# Nanobody substitutions against bacterial MoaE

This site on MoaE, a bacterial molybdenum cofactor biosynthesis protein, posed a mixed chemical problem. Lysines, glutamates and an arginine surrounded a few nonpolar side chains and exposed backbone, so a binder had to cover greasy surface without stranding nearby charges.

Target sequence: MGSKNSKKCRNCIFTTHVWRMKIFQKGKLKELKRPFKSNSGAWVLFEGTVRSPNKNKKVQFINYEVYQEMIEAEGAKIAYEAEQQWDVKEIIIRHGSGKIKPKERSIQIGVLAPHRKEAFRAAEWALEECKKRLPVWKEEINQ

Starting nanobody: QVQLQESGGGLVQAGGSLRLSCAASGNILSGYSNGWYRQAPGKEREFVAAILSDGDTKYADSVKGRFTISRDNAKNTVYLQMNSLKPEDTAVYYCASVRSGYWGQGTQVTVSS

Predicted structure:
């Protein structure tokens, strides 16, 4: 199923996990549905949405600047690192780009795992790493 | 309020070099992804370079081999070394951190032929 995307090894061959990394979607994110897998006991989905008002200001939209190659590379590293820490079957990270309006989704993190503790821990950890590491810059435009 | 301050811009002849600095007033660079963007008059802001939280770097195709991004965590500063400058590199350059929701005022780089 999966292997490490990078390794310190003179004669190692790496392969990329096919399903661990997200599709970066331009624009607003659509619903992320649980992937079906036998033996999975837990699915955890985090969705971040734009709020209005925010800090007592009416929000018109948030403009997210992202670059697909960069976000995909960093997202793949985050997903790989989560697989090294927890028994997870699939991690999906999706981030919106461009103008995202109130009530629209800006980020989704889905984790499929055998048991609930791993799913929750991996989802929380992946979200925090995304906030630190995904090369996404935002600008809130208010009314 | 945390601020990013770009400096090091100026006027330079084509083929020359400049080094831009981005200093932060808070701990918003170390351990985070940071980037440089630029905006020429009448154009959209475009990506130039990024340094990721683990130190890996990415560059726009138009600057690969000419520009180098680096980070000095002890000085809370991100740098952009710009070599072999071209008139097309003329723009206001902005630094950004994924931790900060703000851009600085930018620093003007003008490359004359």

Numbering is sequential along each chain, without an antibody scheme. All structures and outcomes were computed, with a model's assessment of the interface standing in for any assay. Each variant was compared with the parent, the best design up to that point. Substitutions always refer to the nanobody.

## S33W + S97D

S33 in CDR1 hydrogen-bonded to the backbone of target K132 and R133, and the backbone of S97 in CDR3 bonded to target W137. The variant was a far poorer predicted binder, with no reliable pose. Bulk or charge so near the target backbone may have been responsible.

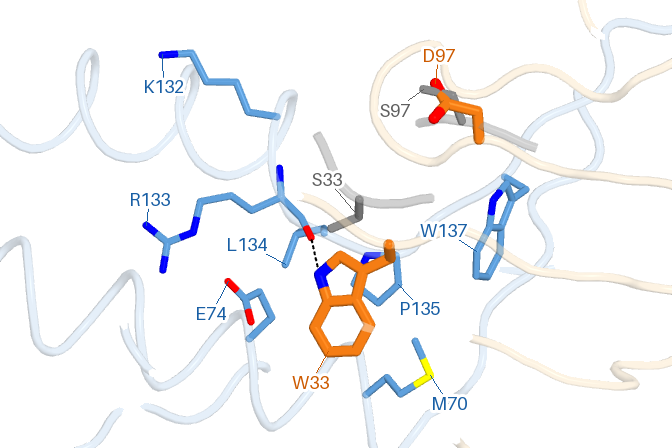
S33W + S97D near target K132, R133 and W137, with old side chains gray, new ones orange and target residues blue. In every panel, a dashed line is a polar contact in that particular model; only those that persist from model to model count as bonds in the text.

## V98T

V98 in CDR3 rested against target K132, P135 and W137. Threonine was predicted to destabilize the complex. The model could not place this variant confidently, leaving no contacts to explain why so similar a shape fared worse in this parent.

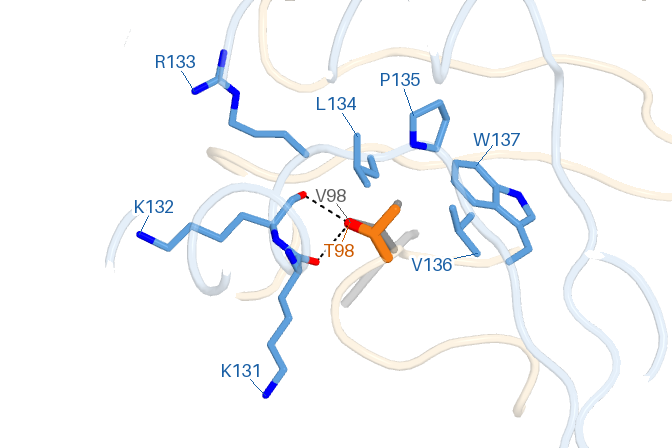
V98T beside target K132, P135 and W137.

## L52K + S97Q

L52 in CDR2 grazed target E74, K77 and P135, while S97 made its backbone bond to target W137. Predicted binding fell sharply, and no dependable pose emerged. Lysine may have been repelled by target K77, though the glutamine could equally have been at fault.

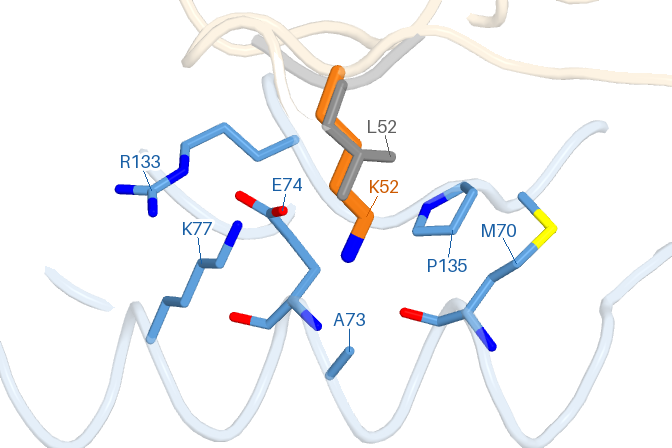
L52K, overlaid on the earlier design's pose, near target M70, E74 and K77.

## G101D

G101 in CDR3 only brushed target K138. Aspartate made a better predicted binder, and this variant became the parent. D101 formed salt bridges with target K55 and K138 and a backbone hydrogen bond with target E140. Framework W103 gained a bond to the target K138 backbone, while Y37 left target Y67. The two lysines probably outweighed repulsion from nearby E140.

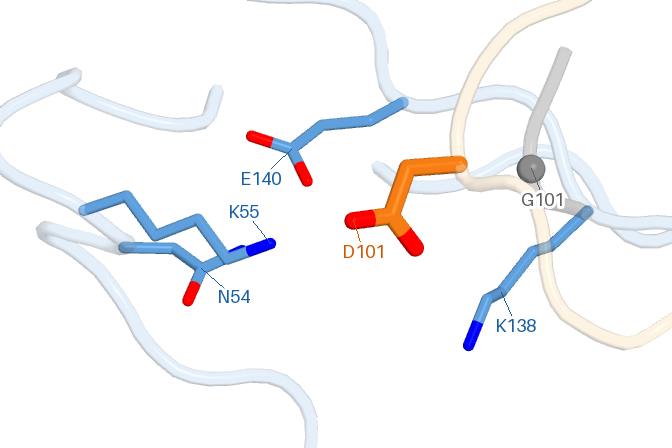
G101D among target K55, K138 and E140.

## N34M

N34 in CDR1 had only marginal contact with target W137. The substitution was predicted to destabilize the complex. Methionine got no better hold on the tryptophan. Nanobody K58 and R99 gained contacts, but F47 lost target M70, and D101 lost its bonds to target K55 and E140, suggesting an indirect cost.

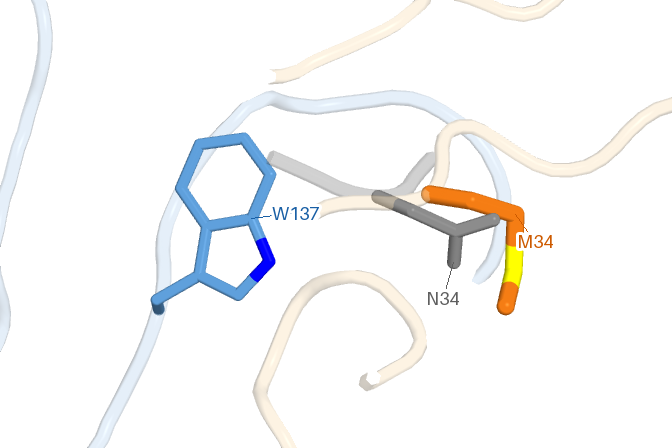
N34M next to target W137.

## Y32F

Y32 in CDR1 lay against target K132. Predicted binding was essentially unchanged, and the parent stayed. Phenylalanine kept the same contact, so the hydroxyl appeared dispensable.

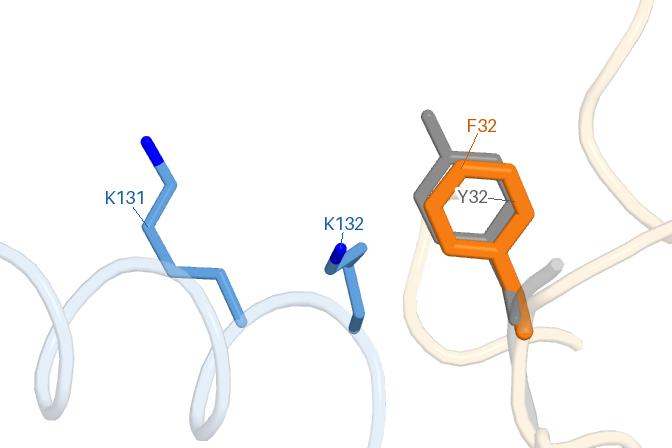
Y32F beside target K131 and K132.

## G35E + S53Q + V98S + Y102L

G35 skimmed target W137, S53 leaned on target R133, and V98 contacted target K132 and W137. Y102 lightly touched target K57, K138, E140 and N142. The result was a much poorer predicted binder without a trustworthy pose. Placing a charge by the tryptophan while shrinking V98 may have hurt, but no single cause could be separated.

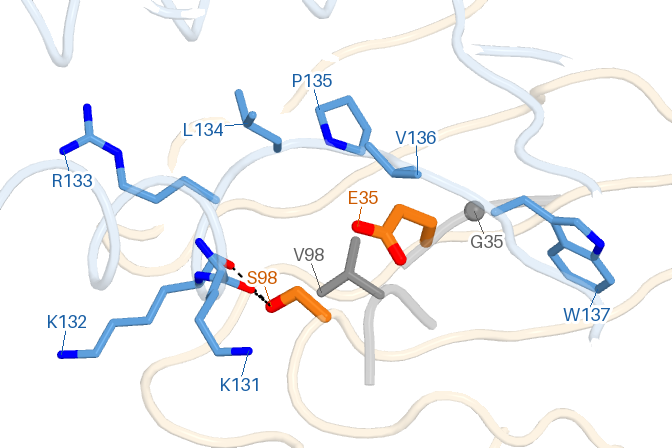
V98S and G35E around the target stretch from K131 to W137.

## S33A + Y59R + V98T + R99G

S33 held target K132 and R133, and V98 sat against target K132 and W137. Y59 in CDR2 had no consistent contact, and R99 scarcely reached target K131. Together the substitutions were predicted to stabilize the complex, and all four passed into the new parent.

A33 kept the backbone bond to target K132 and added one to W137. T98 bonded to the target K132 backbone while still touching W137. R59 grazed target Y67, and G99 had no steady partner. The new hydrogen bonds plausibly helped, but V98T alone had fared worse earlier, so its effect seemed to depend on its surroundings.

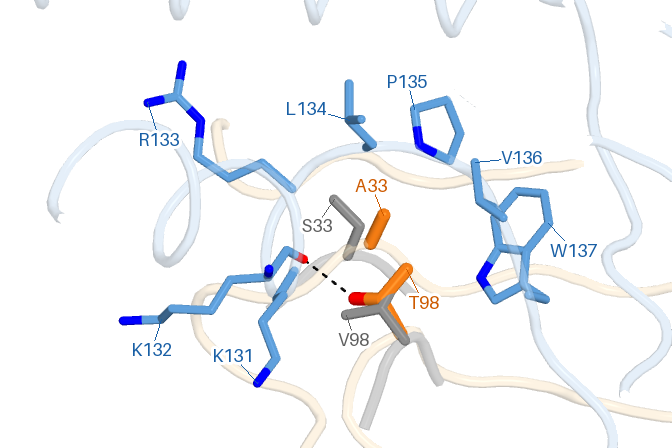
V98T and S33A near target K132, R133 and W137.

## S53H + K58G

In CDR2, S53 rested on target R133 and K58 on target M70. This pair gave a better predicted binder and became the parent. H53 kept the R133 contact and hydrogen-bonded to target E74. G58 barely met the target, but nanobody D56 settled onto target M70 as A50 left it, F47 reached target W137, and the R59 backbone bonded to target Y67. Either the histidine's reach or repacking after the lysine's removal could explain the gain.

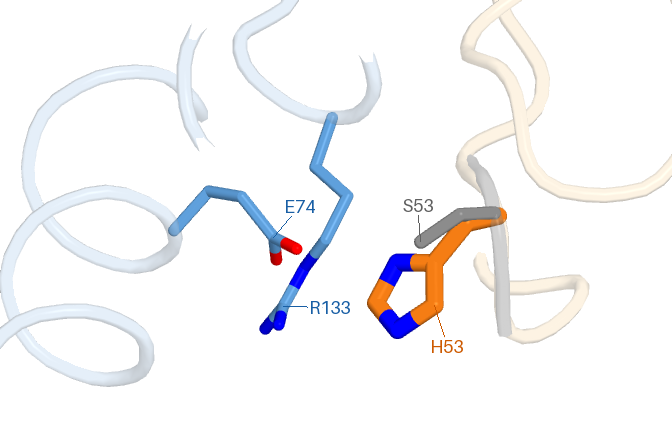
S53H with target E74 and R133.

## A33S + N34M + L52T + H53S

A33 made backbone bonds to target K132 and W137, and N34 grazed that tryptophan. L52 now covered target M70, E74 and P135, while H53 engaged target E74 and R133. Predicted binding weakened. S33 traded the W137 bond for R133 contacts, M34 remained marginal, T52 kept only E74, and S53 lost the hydrogen bond. Reduced nonpolar coverage, including F47 leaving target W137, was one likely cost.

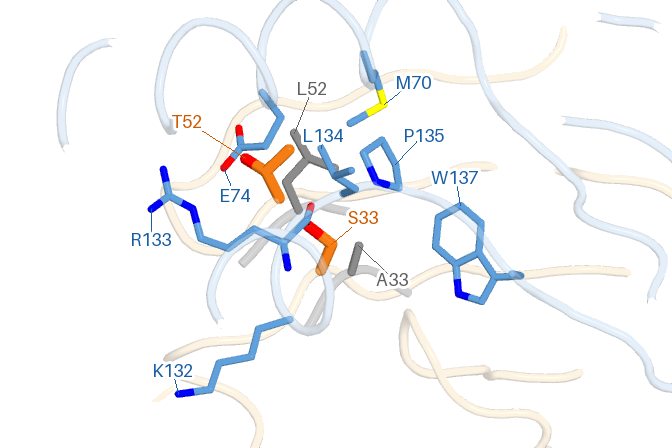
A33S and L52T near target M70, E74, K132 and P135.

## N34M on the updated parent

N34 still lay at the edge of target W137. This time methionine left predicted binding about level, and it was not kept. M34 again barely touched the ring. Nanobody H53 gained a bond to target R133, perhaps offsetting lost packing by F47 and D101.

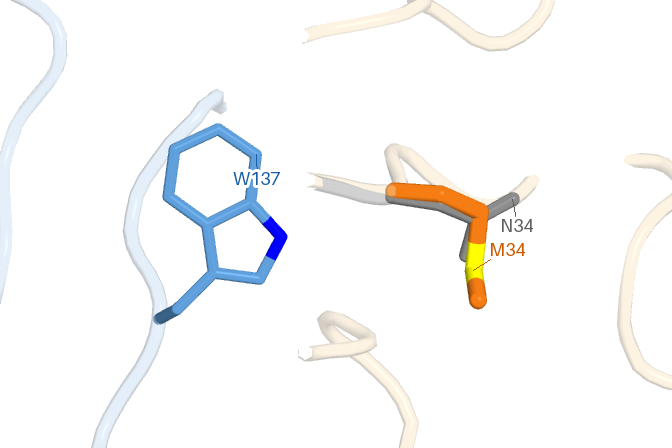
N34M alongside target W137.

## G31L + Y32R + R59F + S97V

G31 brushed target K132 and R133, Y32 lay on K132, the R59 backbone bonded to target Y67, and S97 now only skimmed target W137. The set was predicted to destabilize the complex severely. All four positions kept their contacts, although D56, D101 and Y102 each lost some. Arginine beside target K132 may have been repelled, but the contacts did not explain so large a drop.

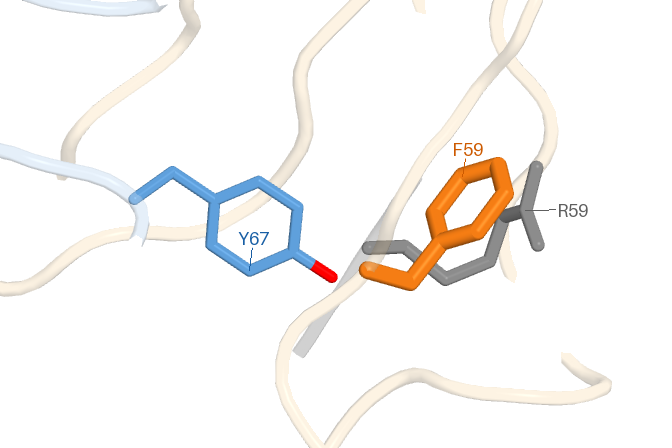
R59F beside target Y67.

## A33W + N34D + R59F + S97T

A33 bonded to target K132 and W137, and R59 to target Y67. N34 and S97 lightly touched target W137. This was a far poorer predicted binder, and its pose shifted. W33 spread over target R133 through V136 and bonded to L134, giving up both earlier backbone bonds. F59 kept its bond, D34 and T97 lost steady contact, and F47 and A50 left target W137. The tryptophan probably displaced the nanobody, though it was never tested alone.

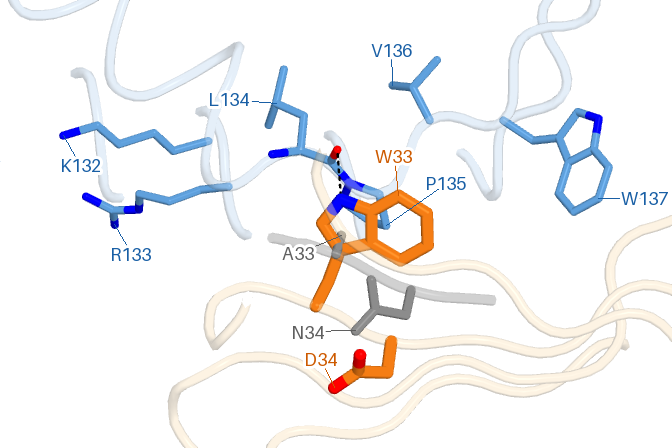
A33W and N34D along target K132 through W137.

## H53S + D101G

H53 engaged target E74 and R133, while D101 made a salt bridge with target K138 and a backbone bond with target E140. Reverting both made little difference to predicted binding, and the parent was retained. S53 and G101 kept only faint contacts. The rest of the interface apparently sufficed, although aspartate had helped an earlier parent.

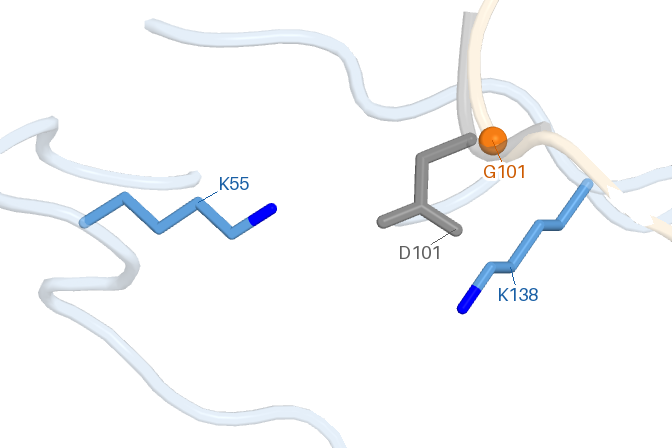
D101G near target K55 and K138.

## Y32H + L52T + S97G + Y102R

Y32 contacted target K132, L52 covered target M70, E74 and P135, S97 grazed target W137, and Y102 hydrogen-bonded to target E140. A poorer predicted binder resulted. H32 and G97 kept similar contacts, but T52 retained only E74 and R102 found no steady partner. A33 and F47 also lost their hold on target W137. Thinner packing was a plausible cause.

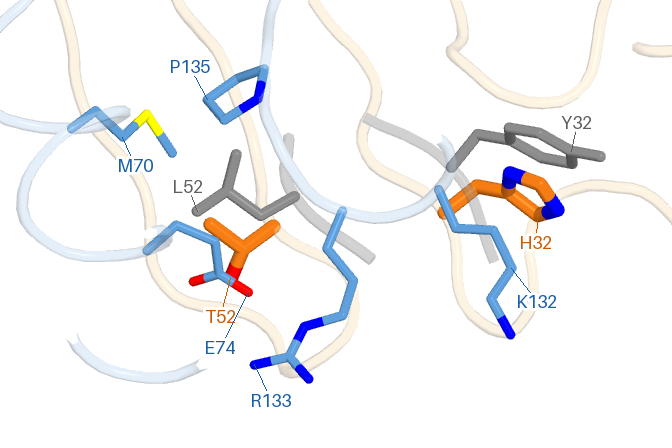
L52T and Y32H near target M70, E74, K132 and P135.

## N34M + S100N

N34 and CDR3 residue S100 barely reached target W137 and K138, respectively. The pair was predicted to destabilize the complex greatly. Both contacts stayed faint, while A33 and F47 lost target W137 and D56 lost target M70. Since N34M alone was neutral in this parent, S100N or the combination was implicated, perhaps through altered loop shape.

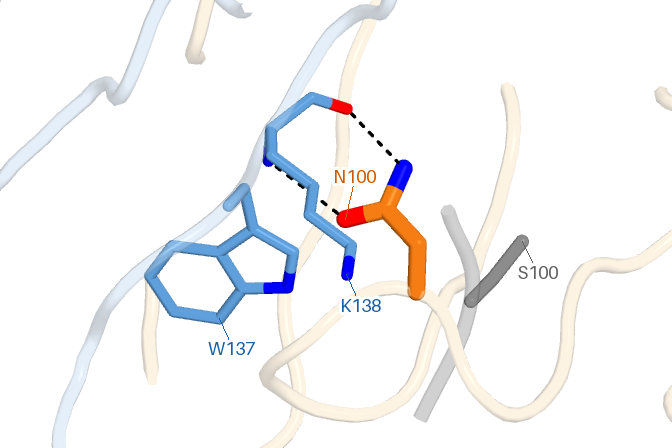
S100N near target W137 and K138.

## The final design

The best design came from the S53H + K58G variant and carried S33A + S53H + K58G + Y59R + V98T + R99G + G101D. It was a far better predicted binder than the start, with a confidently modelled interface.

Final nanobody: QVQLQESGGGLVQAGGSLRLSCAASGNILSGYANGWYRQAPGKEREFVAAILHDGDTGRADSVKGRFTISRDNAKNTVYLQMNSLKPEDTAVYYCASTGSDYWGQGTQVTVSS

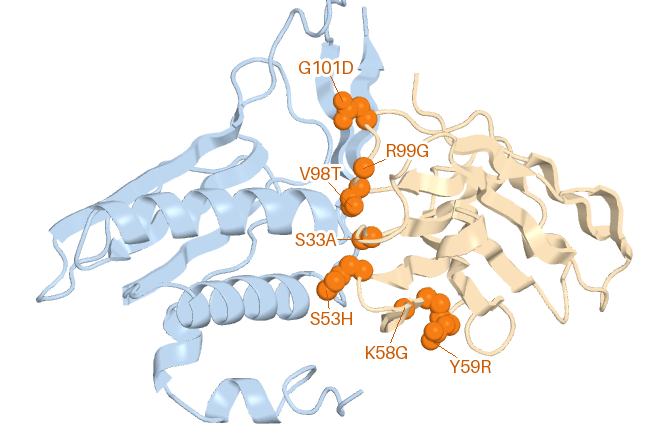
The whole final complex, with the target pale blue, the nanobody pale orange and side chains that differ from the start as orange spheres.

## What the predictions favored

Target W137 was the hub, surrounded by nanobody Y37, F47, A50, A96, T98 and W103. The predictions favored a small residue at nanobody position 33, leaving its backbone free to bond with target K132 and W137. Threonine at 98 suited this site in combination, though not alone. Tyrosine or phenylalanine served at 32, and leucine at 52 covered target M70 and P135 better than threonine.

Around that core, the favored design paired nanobody R45 with target E65 and E139, D54 with target K77, and Y102 with target E140. Aspartate at 101 suited target K138, and histidine at 53 reached target E74, but these two could be removed together at little predicted cost.

The choices to avoid were tryptophan at 33, threonine at 52, and replacements for S97, S100 or Y102, all seen only within poorer combinations. Methionine at 34 never improved predicted binding.